Mutating a minibinder against a bacterial SCP2 domain-containing protein

The target is a bacterial SCP2 domain-containing protein, and the sequence used here may represent one domain of it. The binding site is a mostly helical surface where hydrophobic side chains sit alongside small polar and positively charged ones.

Target sequence: MPVLFGTSEWAHALEEGINASSEYRNAGQSWGTGFNGNILFAFEPGGAIARGSYLLLRLQEGRCLGAEFVPGPTHPDQGFALRAPFPLWLDILNGKTLAASAILTGKMRVEGNTITLLKYAGAHRSLVHCVATLDTRFPEA

Starting binder sequence: MPKPYEEMSEEERQAYSLEMLREYYRDKQESARRRGYRGEAETFDELAARFREVLGKYSPLFASMSDGQLRDLLEQLFEQVALELR

The predicted pose of the binder on its target:
């Protein structure tokens, strides 16, 4: 049964999916070692969404310690933020655009150490695979 | 450049190295677009050696990437180039 994007149920399903992924556990096994690995994902208005939506993932050494949508465009616990219009996030999910390229060309804005993010491109790609595995109901325009 | 690389702060070195990577990628995209992605394929070993020679000298973070990390990054970048040519 599809889960609606933007709900606590969706965030919980993603957290479970990440923690079940051996791909992510392996690729991300040193993520957050010696630095704050929490990532705020900003799904900015565009396409099917009229208001921003913000997901905080608490990521540490191949595990997700929490996933929740948060009310504002920033969160005190973020170590990184990735910001882009919702249609770009859908392009990444559907494999039409690779996240590393979006970061490098400036289509996705980054807060935090961009070189560290690019070093872990494989781990972050495996997060995209985790989302793709969810049966998500996205908002419709 | 207002100062030699060895006199740059960590933050200045990261910004410089990121800009060099951006230029490297931009040149690869333009070359592929111009040639229609029909050029000779390079092996991962050749691509990795070139990356380390051009970028790894100037950034400890790029120089410290494992072969697996480098493969993951370069595969995404070249995969994007291939997608843009379809």
């Amino acid at each position: 049964m599809p889960v609606l994007f933007g709900t606590s149920e969706w965030a919980h399903a993603l957290e479970e999916g990440i923690n079940a992924s051996s791909e992510y556990r392996n690729a991300g096994q040193s993520w957050g070692t010696g630095f704050n690995g929490n990532i705020l994902f900003a799904f900015e208005p565009g396409g099917a969404i009229a208001r921003g939506s913000y997901l905080l993932l608490r990521l540490q050494e191949g595990r997700c310690l929490g996933a929740e949508f948060v009310p504002g465009p920033t969160h005190p616990d973020q170590g990184f933020a990735l910001r882009a219009p919702f249609p770009l996030w859908l392009d990444i999910l559907n494999g039409k655009t690779l996240a590393a390229s979006a970061i490098l060309t400036g289509k996705m804005r980054v807060e935090g150490n961009t070189i560290t993010l690019l070093k872990y491109a494989g781990a972050h790609r495996s997060l995209v695979h985790c989302v793709a595995t969810l049966d998500t109901r996205f908002p419709e325009a | 450049m207002p100062k030699p690389y060895e006199e740059m702060s960590e933050e200045e070195r990261q910004a410089y190295s990121l800009e060099m990577l951006r230029e490297y990628y931009r040149d690869k995209q333009e070359s592929a677009r111009r040639r229609g992605y029909r050029g000779e394929a390079e092996t991962f070993d050749e691509l990795a050696a070139r990356f380390r020679e051009v970028l790894g000298k100037y950034s400890p973070l790029f120089a410290s990437m494992s072969d697996g990390q480098l493969r993951d990054l370069l595969e995404q970048l070249f995969e994007q180039v291939a997608l843009e040519l379809r």

The binder has 86 residues, so every higher residue number below belongs to the target. Its first helix lies against target Ser101, Leu104, Thr105 and Thr114. Helix 3 and the following loop meet Ile115 and Lys119, while helices 4 and 5 cover a patch that includes Leu98, Ala100, Leu118 and Arg125.

All structures and binding changes here are computed predictions, not laboratory measurements. Each trial mutates the running best, which at first is the starting design.

Trial 1. Q69E and Q76E make two helix 4 glutamines acidic. Gln69 only grazes target Lys119 and Tyr120, whereas Gln76 rests against Leu98, Ala100 and Arg125 and hydrogen bonds to the backbone of Ala100 and Ala121. Predicted binding is much weaker. Glu76 forms a salt bridge with Arg125 and bonds to the backbone of Ala99 and Ala100, but no longer to Ala121. Glu69 contacts Lys119, which loses its hydrogen bond to binder Ser64. Glutamate lacks the amide's hydrogen bond donor, which may matter at position 76, although either mutation could be responsible.

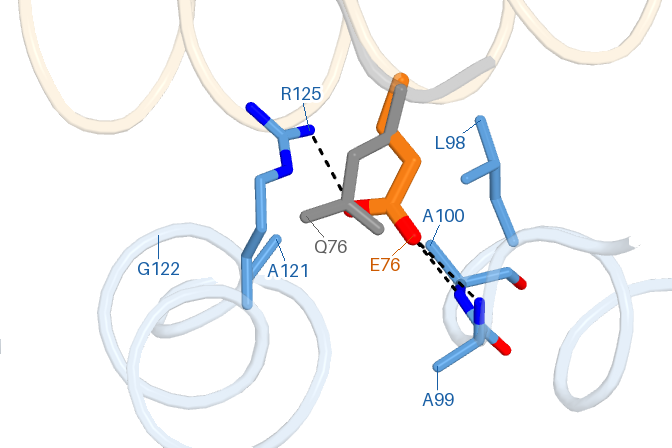
Q76E, with the old side chain gray, the new one orange and target residues blue, including Ala100, Ala121 and Arg125. Dashes in these pictures mark polar contacts in a single prediction; a bond that most other predictions lack is treated as absent in the text.

Trial 2. Y25F in helix 1 is paired with Q80E in helix 5. Tyr25 hydrogen bonds to target Ser101 and leans on Leu104 and Thr105, while Gln80 touches Ser101 and bonds to the Leu98 backbone. The pair scores far below the starting design, and the binder cannot be placed reliably. Both mutations remove hydrogen bond donors near Ser101 and one adds a charge, but these possible costs cannot be separated.

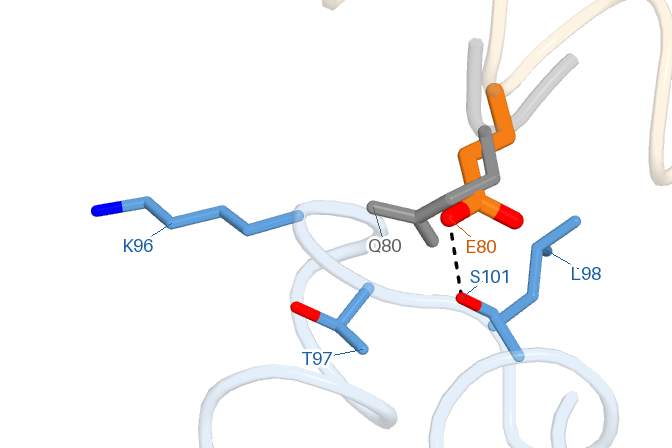
Q80E beside target Lys96, Thr97, Leu98 and Ser101.

Trial 3. S64W and D72Y introduce two aromatic rings. Ser64, in helix 3, hydrogen bonds to target Lys119, and Asp72, in helix 4, sits against Gly122. The change is computed to be strongly unfavorable, leaving the binding geometry uncertain. Losing the serine hydroxyl or crowding the target with either ring could be the cause.

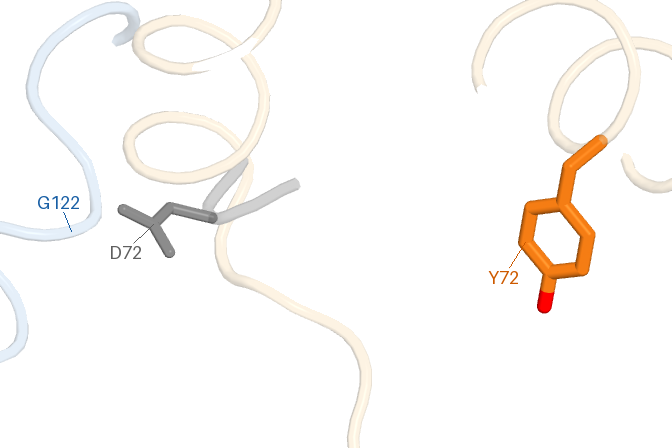
D72Y near target Gly122, with the variant overlaid on the earlier pose.

Trial 4. L21A shortens a helix 1 leucine that contacts target Leu104. Predicted binding falls sharply, and no dependable arrangement of the complex emerges. Alanine's methyl group is probably too short to maintain the hydrophobic contact between the two leucines.

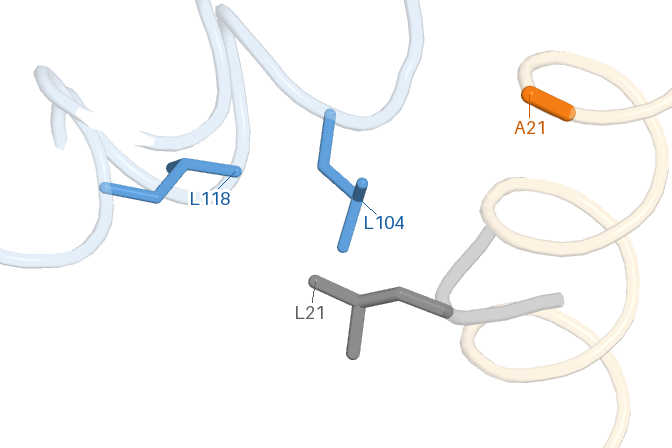
L21A superimposed on the earlier pose, with target Leu104 and Leu118.

Trial 5. M65F changes the loop between helices 3 and 4, where Met65 lies against target Lys119. The variant scores above the starting design and becomes the running best. Phe65 keeps the Lys119 contact and also reaches Ile115 and Leu118. Its broad, rigid ring probably covers this patch better than flexible methionine does. Although lysine ends in a charge, its hydrocarbon stem can form part of such a nonpolar surface.

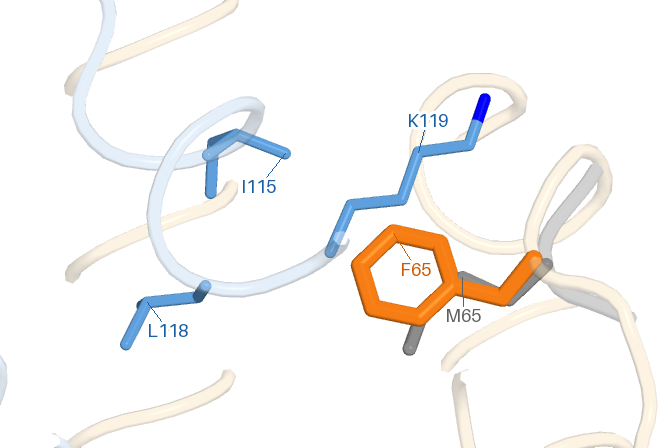
M65F with target Ile115, Leu118 and Lys119.

Trial 6. G39A and Q80Y are added to the Phe65 design. Gly39 sits in a loop with no persistent target contact, while Gln80 bonds to the backbone of target Leu98 and touches Ser101. The combination is computed to be highly unfavorable. Tyr80 only skims Leu98, and the binder shifts: its Leu18 leaves target Thr114 and Ile115, and its Tyr58 meets Leu104 as Leu21 loses that contact. Replacing glycine may restrict the loop's shape, but neither mutation is tested alone.

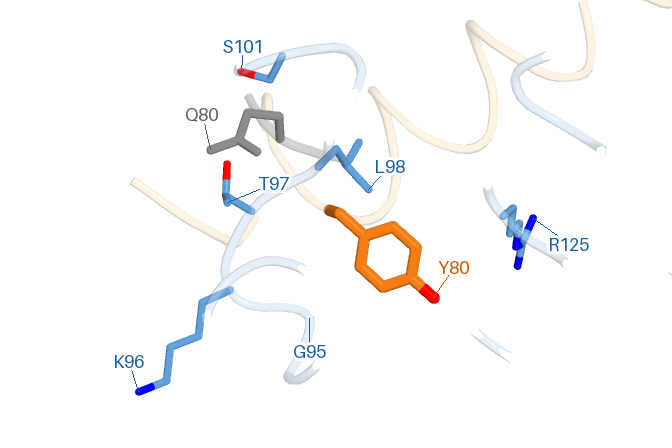
Q80Y amid target residues including Leu98, Ser101 and Arg125.

Trial 7. E75D shortens an acidic helix 4 residue that makes no lasting contact with the target. Predicted binding is essentially unchanged, and the running best keeps Glu75. Asp75 also stays clear of the target, so preserving the charge at this position plausibly disturbs little.

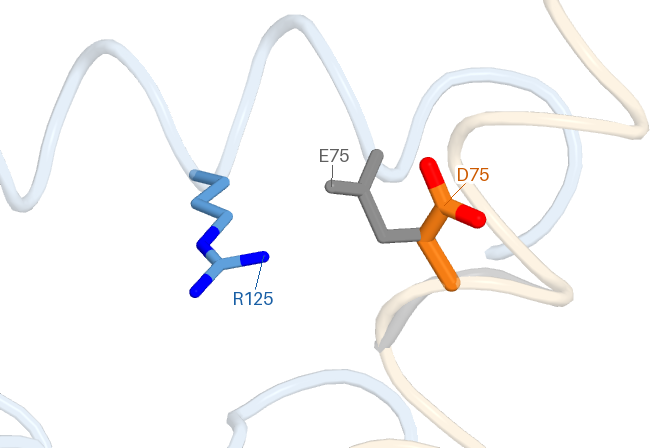
E75D and target Arg125.

Trial 8. L18K puts a positive charge in helix 1, where Leu18 touches target Thr114 and Ile115. The mutant scores far below the running best and has no well-defined position on the target. A likely reason is that lysine's charged tip must give up water to occupy a largely nonpolar environment.

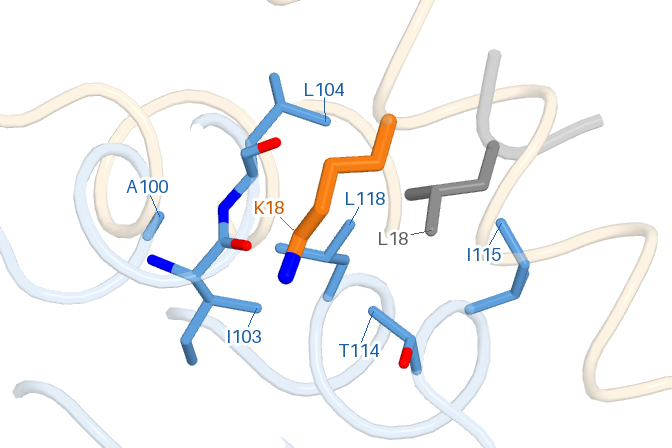
L18K overlaid on the earlier pose, near target residues including Leu104, Thr114 and Ile115.

Trial 9. L18R replaces the same leucine, next to target Thr114 and Ile115, with arginine. Predicted binding is far weaker, and the placement is again unreliable. Arginine offers more hydrogen bonds than lysine, yet the shared outcome suggests that a long, charged side chain is a poor substitute for leucine here.

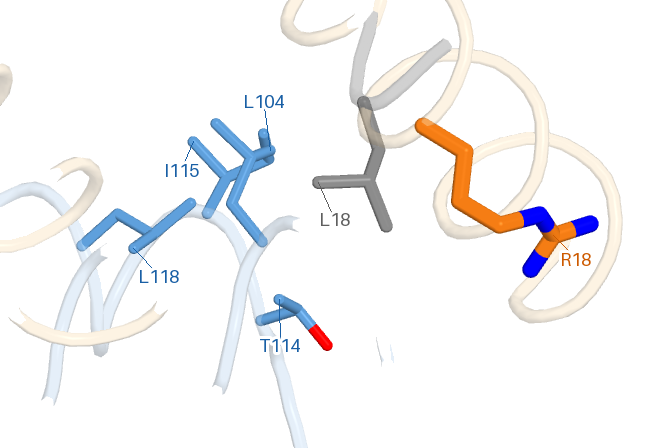
L18R on the earlier pose, with target Leu104, Thr114, Ile115 and Leu118.

Trial 10. Q76W exchanges the glutamine that bonds to the backbone of target Ala100 and Ala121 for tryptophan. This is computed to be very unfavorable. Trp76 touches Leu98, Ala99, Ala100, Ala121 and Arg125 but makes neither hydrogen bond. Binder Glu75 gains a salt bridge to Arg125, while Tyr25, Phe65 and Leu77 lose contact with target Thr105, Leu118 and Ser101, respectively. Wider contact apparently cannot replace an amide that fits the target's backbone.

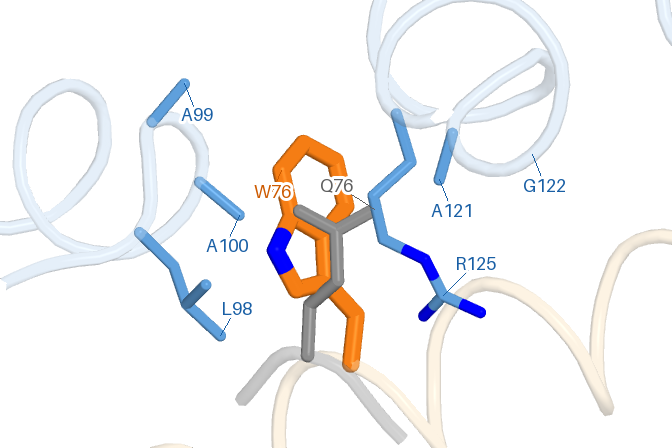
Q76W among target Leu98, Ala99, Ala100, Ala121, Gly122 and Arg125.

Trial 11. L73Q places an amide in helix 4, where Leu73 nestles against target Leu118 and Ala121. Predicted binding weakens greatly, and the model settles on no trustworthy complex. Glutamine is close to leucine in size, so polarity is the likelier problem: neither target side chain can hydrogen bond with it.

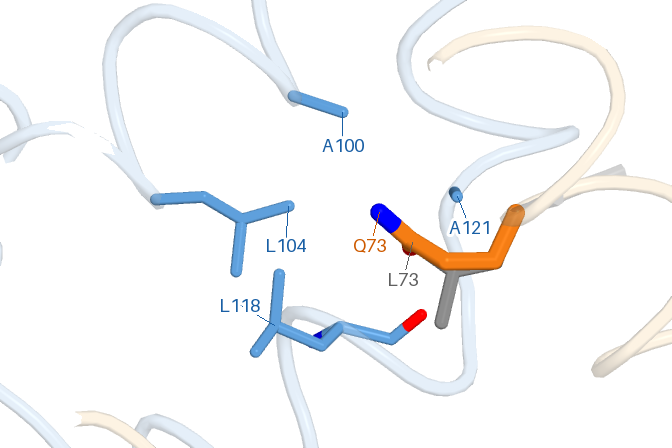
L73Q with target Ala100, Leu104, Leu118 and Ala121.

Trial 12. L18M and Q69E alter helices 1 and 4. In the running best, Leu18 meets target Thr114 and Ile115, and Gln69 rests on Lys119. The pair scores far below that design. Met18 finds no stable contact, and Glu69 touches Lys119 without forming a salt bridge. Binder Gln76 also loses its bond to Ala100. The cost may come from either mutation, but placing opposite charges together clearly does not guarantee a predicted gain.

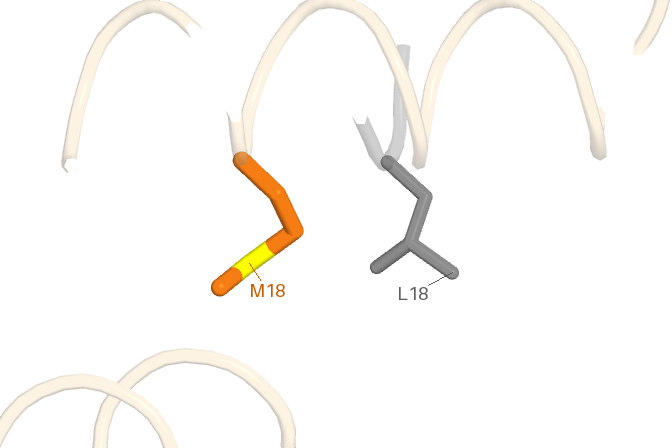
L18M, with the old binder overlaid on the new pose and no target residue close enough to draw.

Trial 13. S17Q lengthens a helix 1 serine that only brushes target Ile115. The mutation is computed to be strongly unfavorable. Gln17 makes no consistent target contact, and binder Phe62 loses its contact with Ile115. An indirect disturbance is possible, though these small changes do not explain so large a drop.

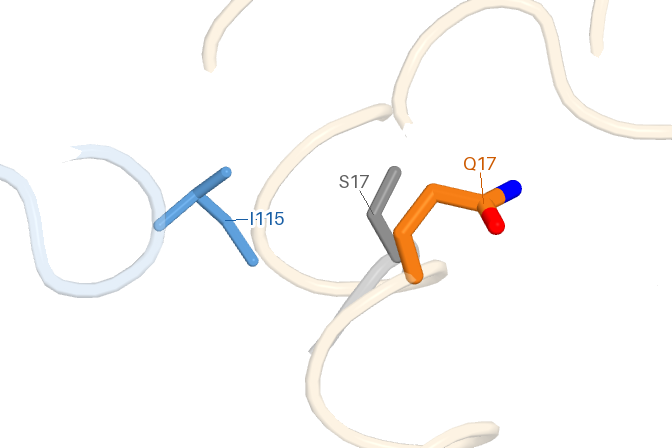
S17Q beside target Ile115.

Trial 14. S17I and S64D replace two serines, the first at the fringe of target Ile115 and the second hydrogen bonded to Lys119. Predicted binding is weaker. Ile17 does not engage the target, and Asp64 has a backbone hydrogen bond with Lys119 but no salt bridge. Binder Leu18 parts from Thr114 and Ile115, and Leu21 from Leu104, which binder Tyr58 now touches. Loosening of helix 1 may account for the result, whichever mutation causes it.

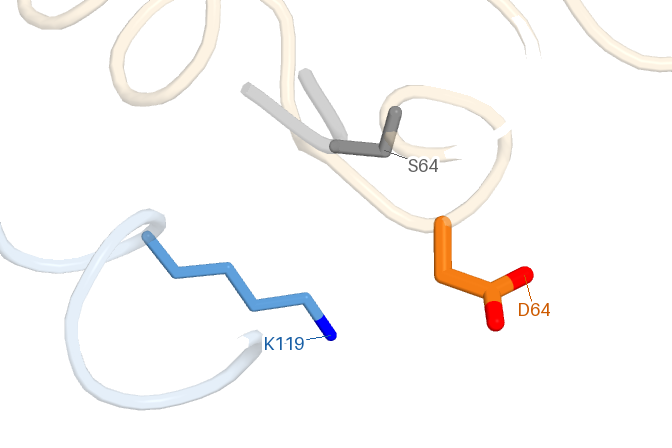
S64D and target Lys119, with the old binder superimposed on the new pose.

Trial 15. F65V swaps the loop ring that spans target Ile115, Leu118 and Lys119 for a small, branched side chain. The variant scores far below the running best, and its docking is uncertain. Taken with methionine and phenylalanine, valine suggests that this position needs reach as well as hydrophobicity.

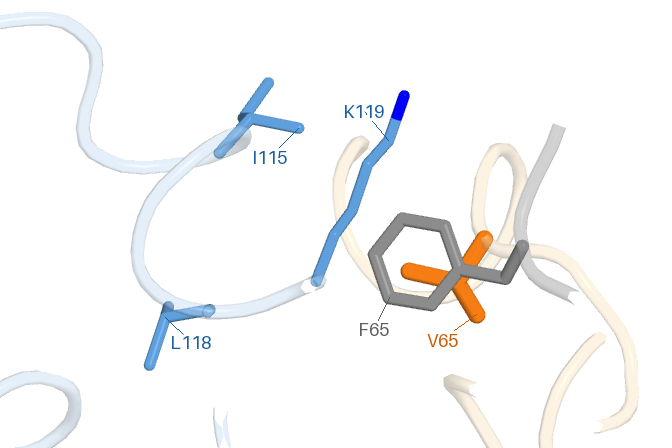
F65V next to target Ile115, Leu118 and Lys119.

Trial 16. S17E is combined with Q80Y. Ser17 lightly touches target Ile115, and Gln80 contacts Ser101 and bonds to the Leu98 backbone. Predicted binding is stronger, so both mutations join Phe65 in the running best. Glu17 still only grazes Ile115, and Tyr80 has no sustained target contact. Binder Leu21 gains Ile115, while Leu18 eases away from Thr114 and Ile115 and Tyr25 loses its bond to Ser101. These contacts offer no clear explanation. Since Q80Y also appears in trial 6, its accompanying mutation seems to matter.

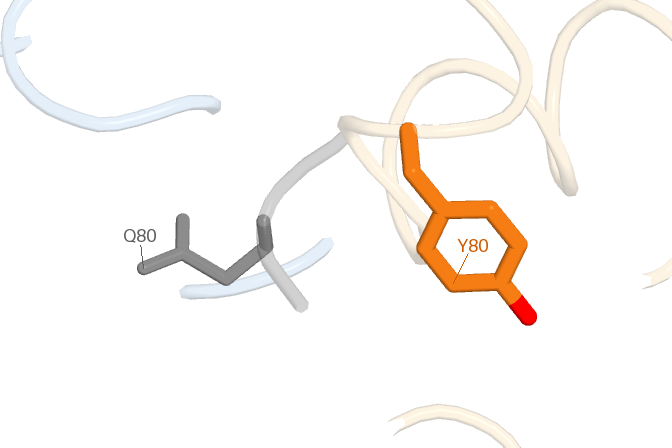
Q80Y, with the old binder placed on the new pose and no target residue within drawing range.

Trial 17. L18K is made in this new background, where Leu18 has only glancing contact with target Leu104, Thr114 and Ile115. It is computed to be highly unfavorable, with no reliable bound arrangement. The leucine may support the binder's own fold, or a charge may be costly even at the edge of this hydrophobic patch.

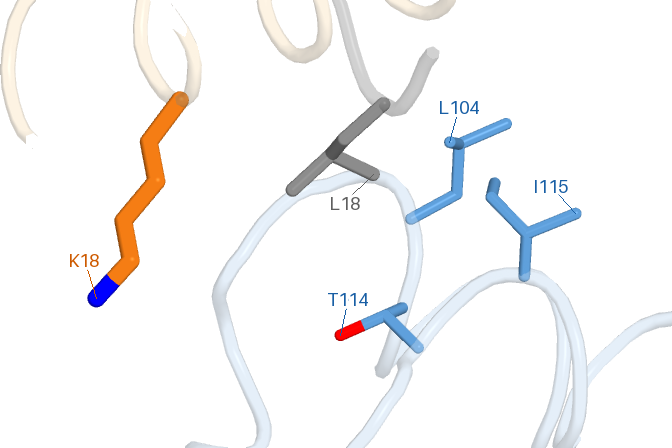
L18K laid over the earlier pose, with target Leu104, Thr114 and Ile115.

The best design overall comes from trial 16 and carries S17E, M65F and Q80Y. It scores far above the starting design, and its interface is predicted with confidence.

Final binder sequence: MPKPYEEMSEEERQAYELEMLREYYRDKQESARRRGYRGEAETFDELAARFREVLGKYSPLFASFSDGQLRDLLEQLFEYVALELR

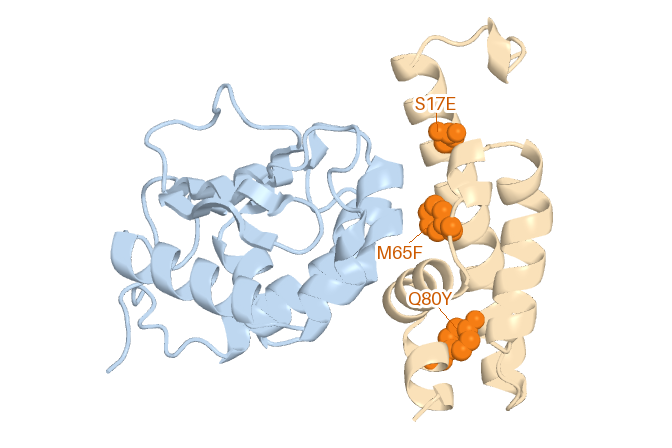
The final complex, with the target pale blue, the binder pale orange and side chains that differ from the start as orange spheres.

Against this target, the predictions favor hydrophobic cover for Leu104, Ile115 and Leu118. Binder Leu21, Tyr25, Leu61, Phe62, Phe65, Leu73 and Leu77 supply it. Single mutations support a large aromatic side chain at position 65, leucine over alanine at 21, and leucine over a polar residue at 73. The roles of the others rest mainly on their modelled contacts.

Around that patch, the predictions favor well-placed hydrogen bonds, especially from glutamine at binder position 76 to the backbone of target Ala100 and Ala121. Binder Ser64 and Arg22 also keep their bonds to Lys119 and the Leu104 backbone, respectively. Glu17 and Tyr80 are supported only as a pair. The changes to avoid are positive charge at position 18, glutamine at 17, tryptophan at 76, and shortening the hydrophobic side chains at 21 and 65.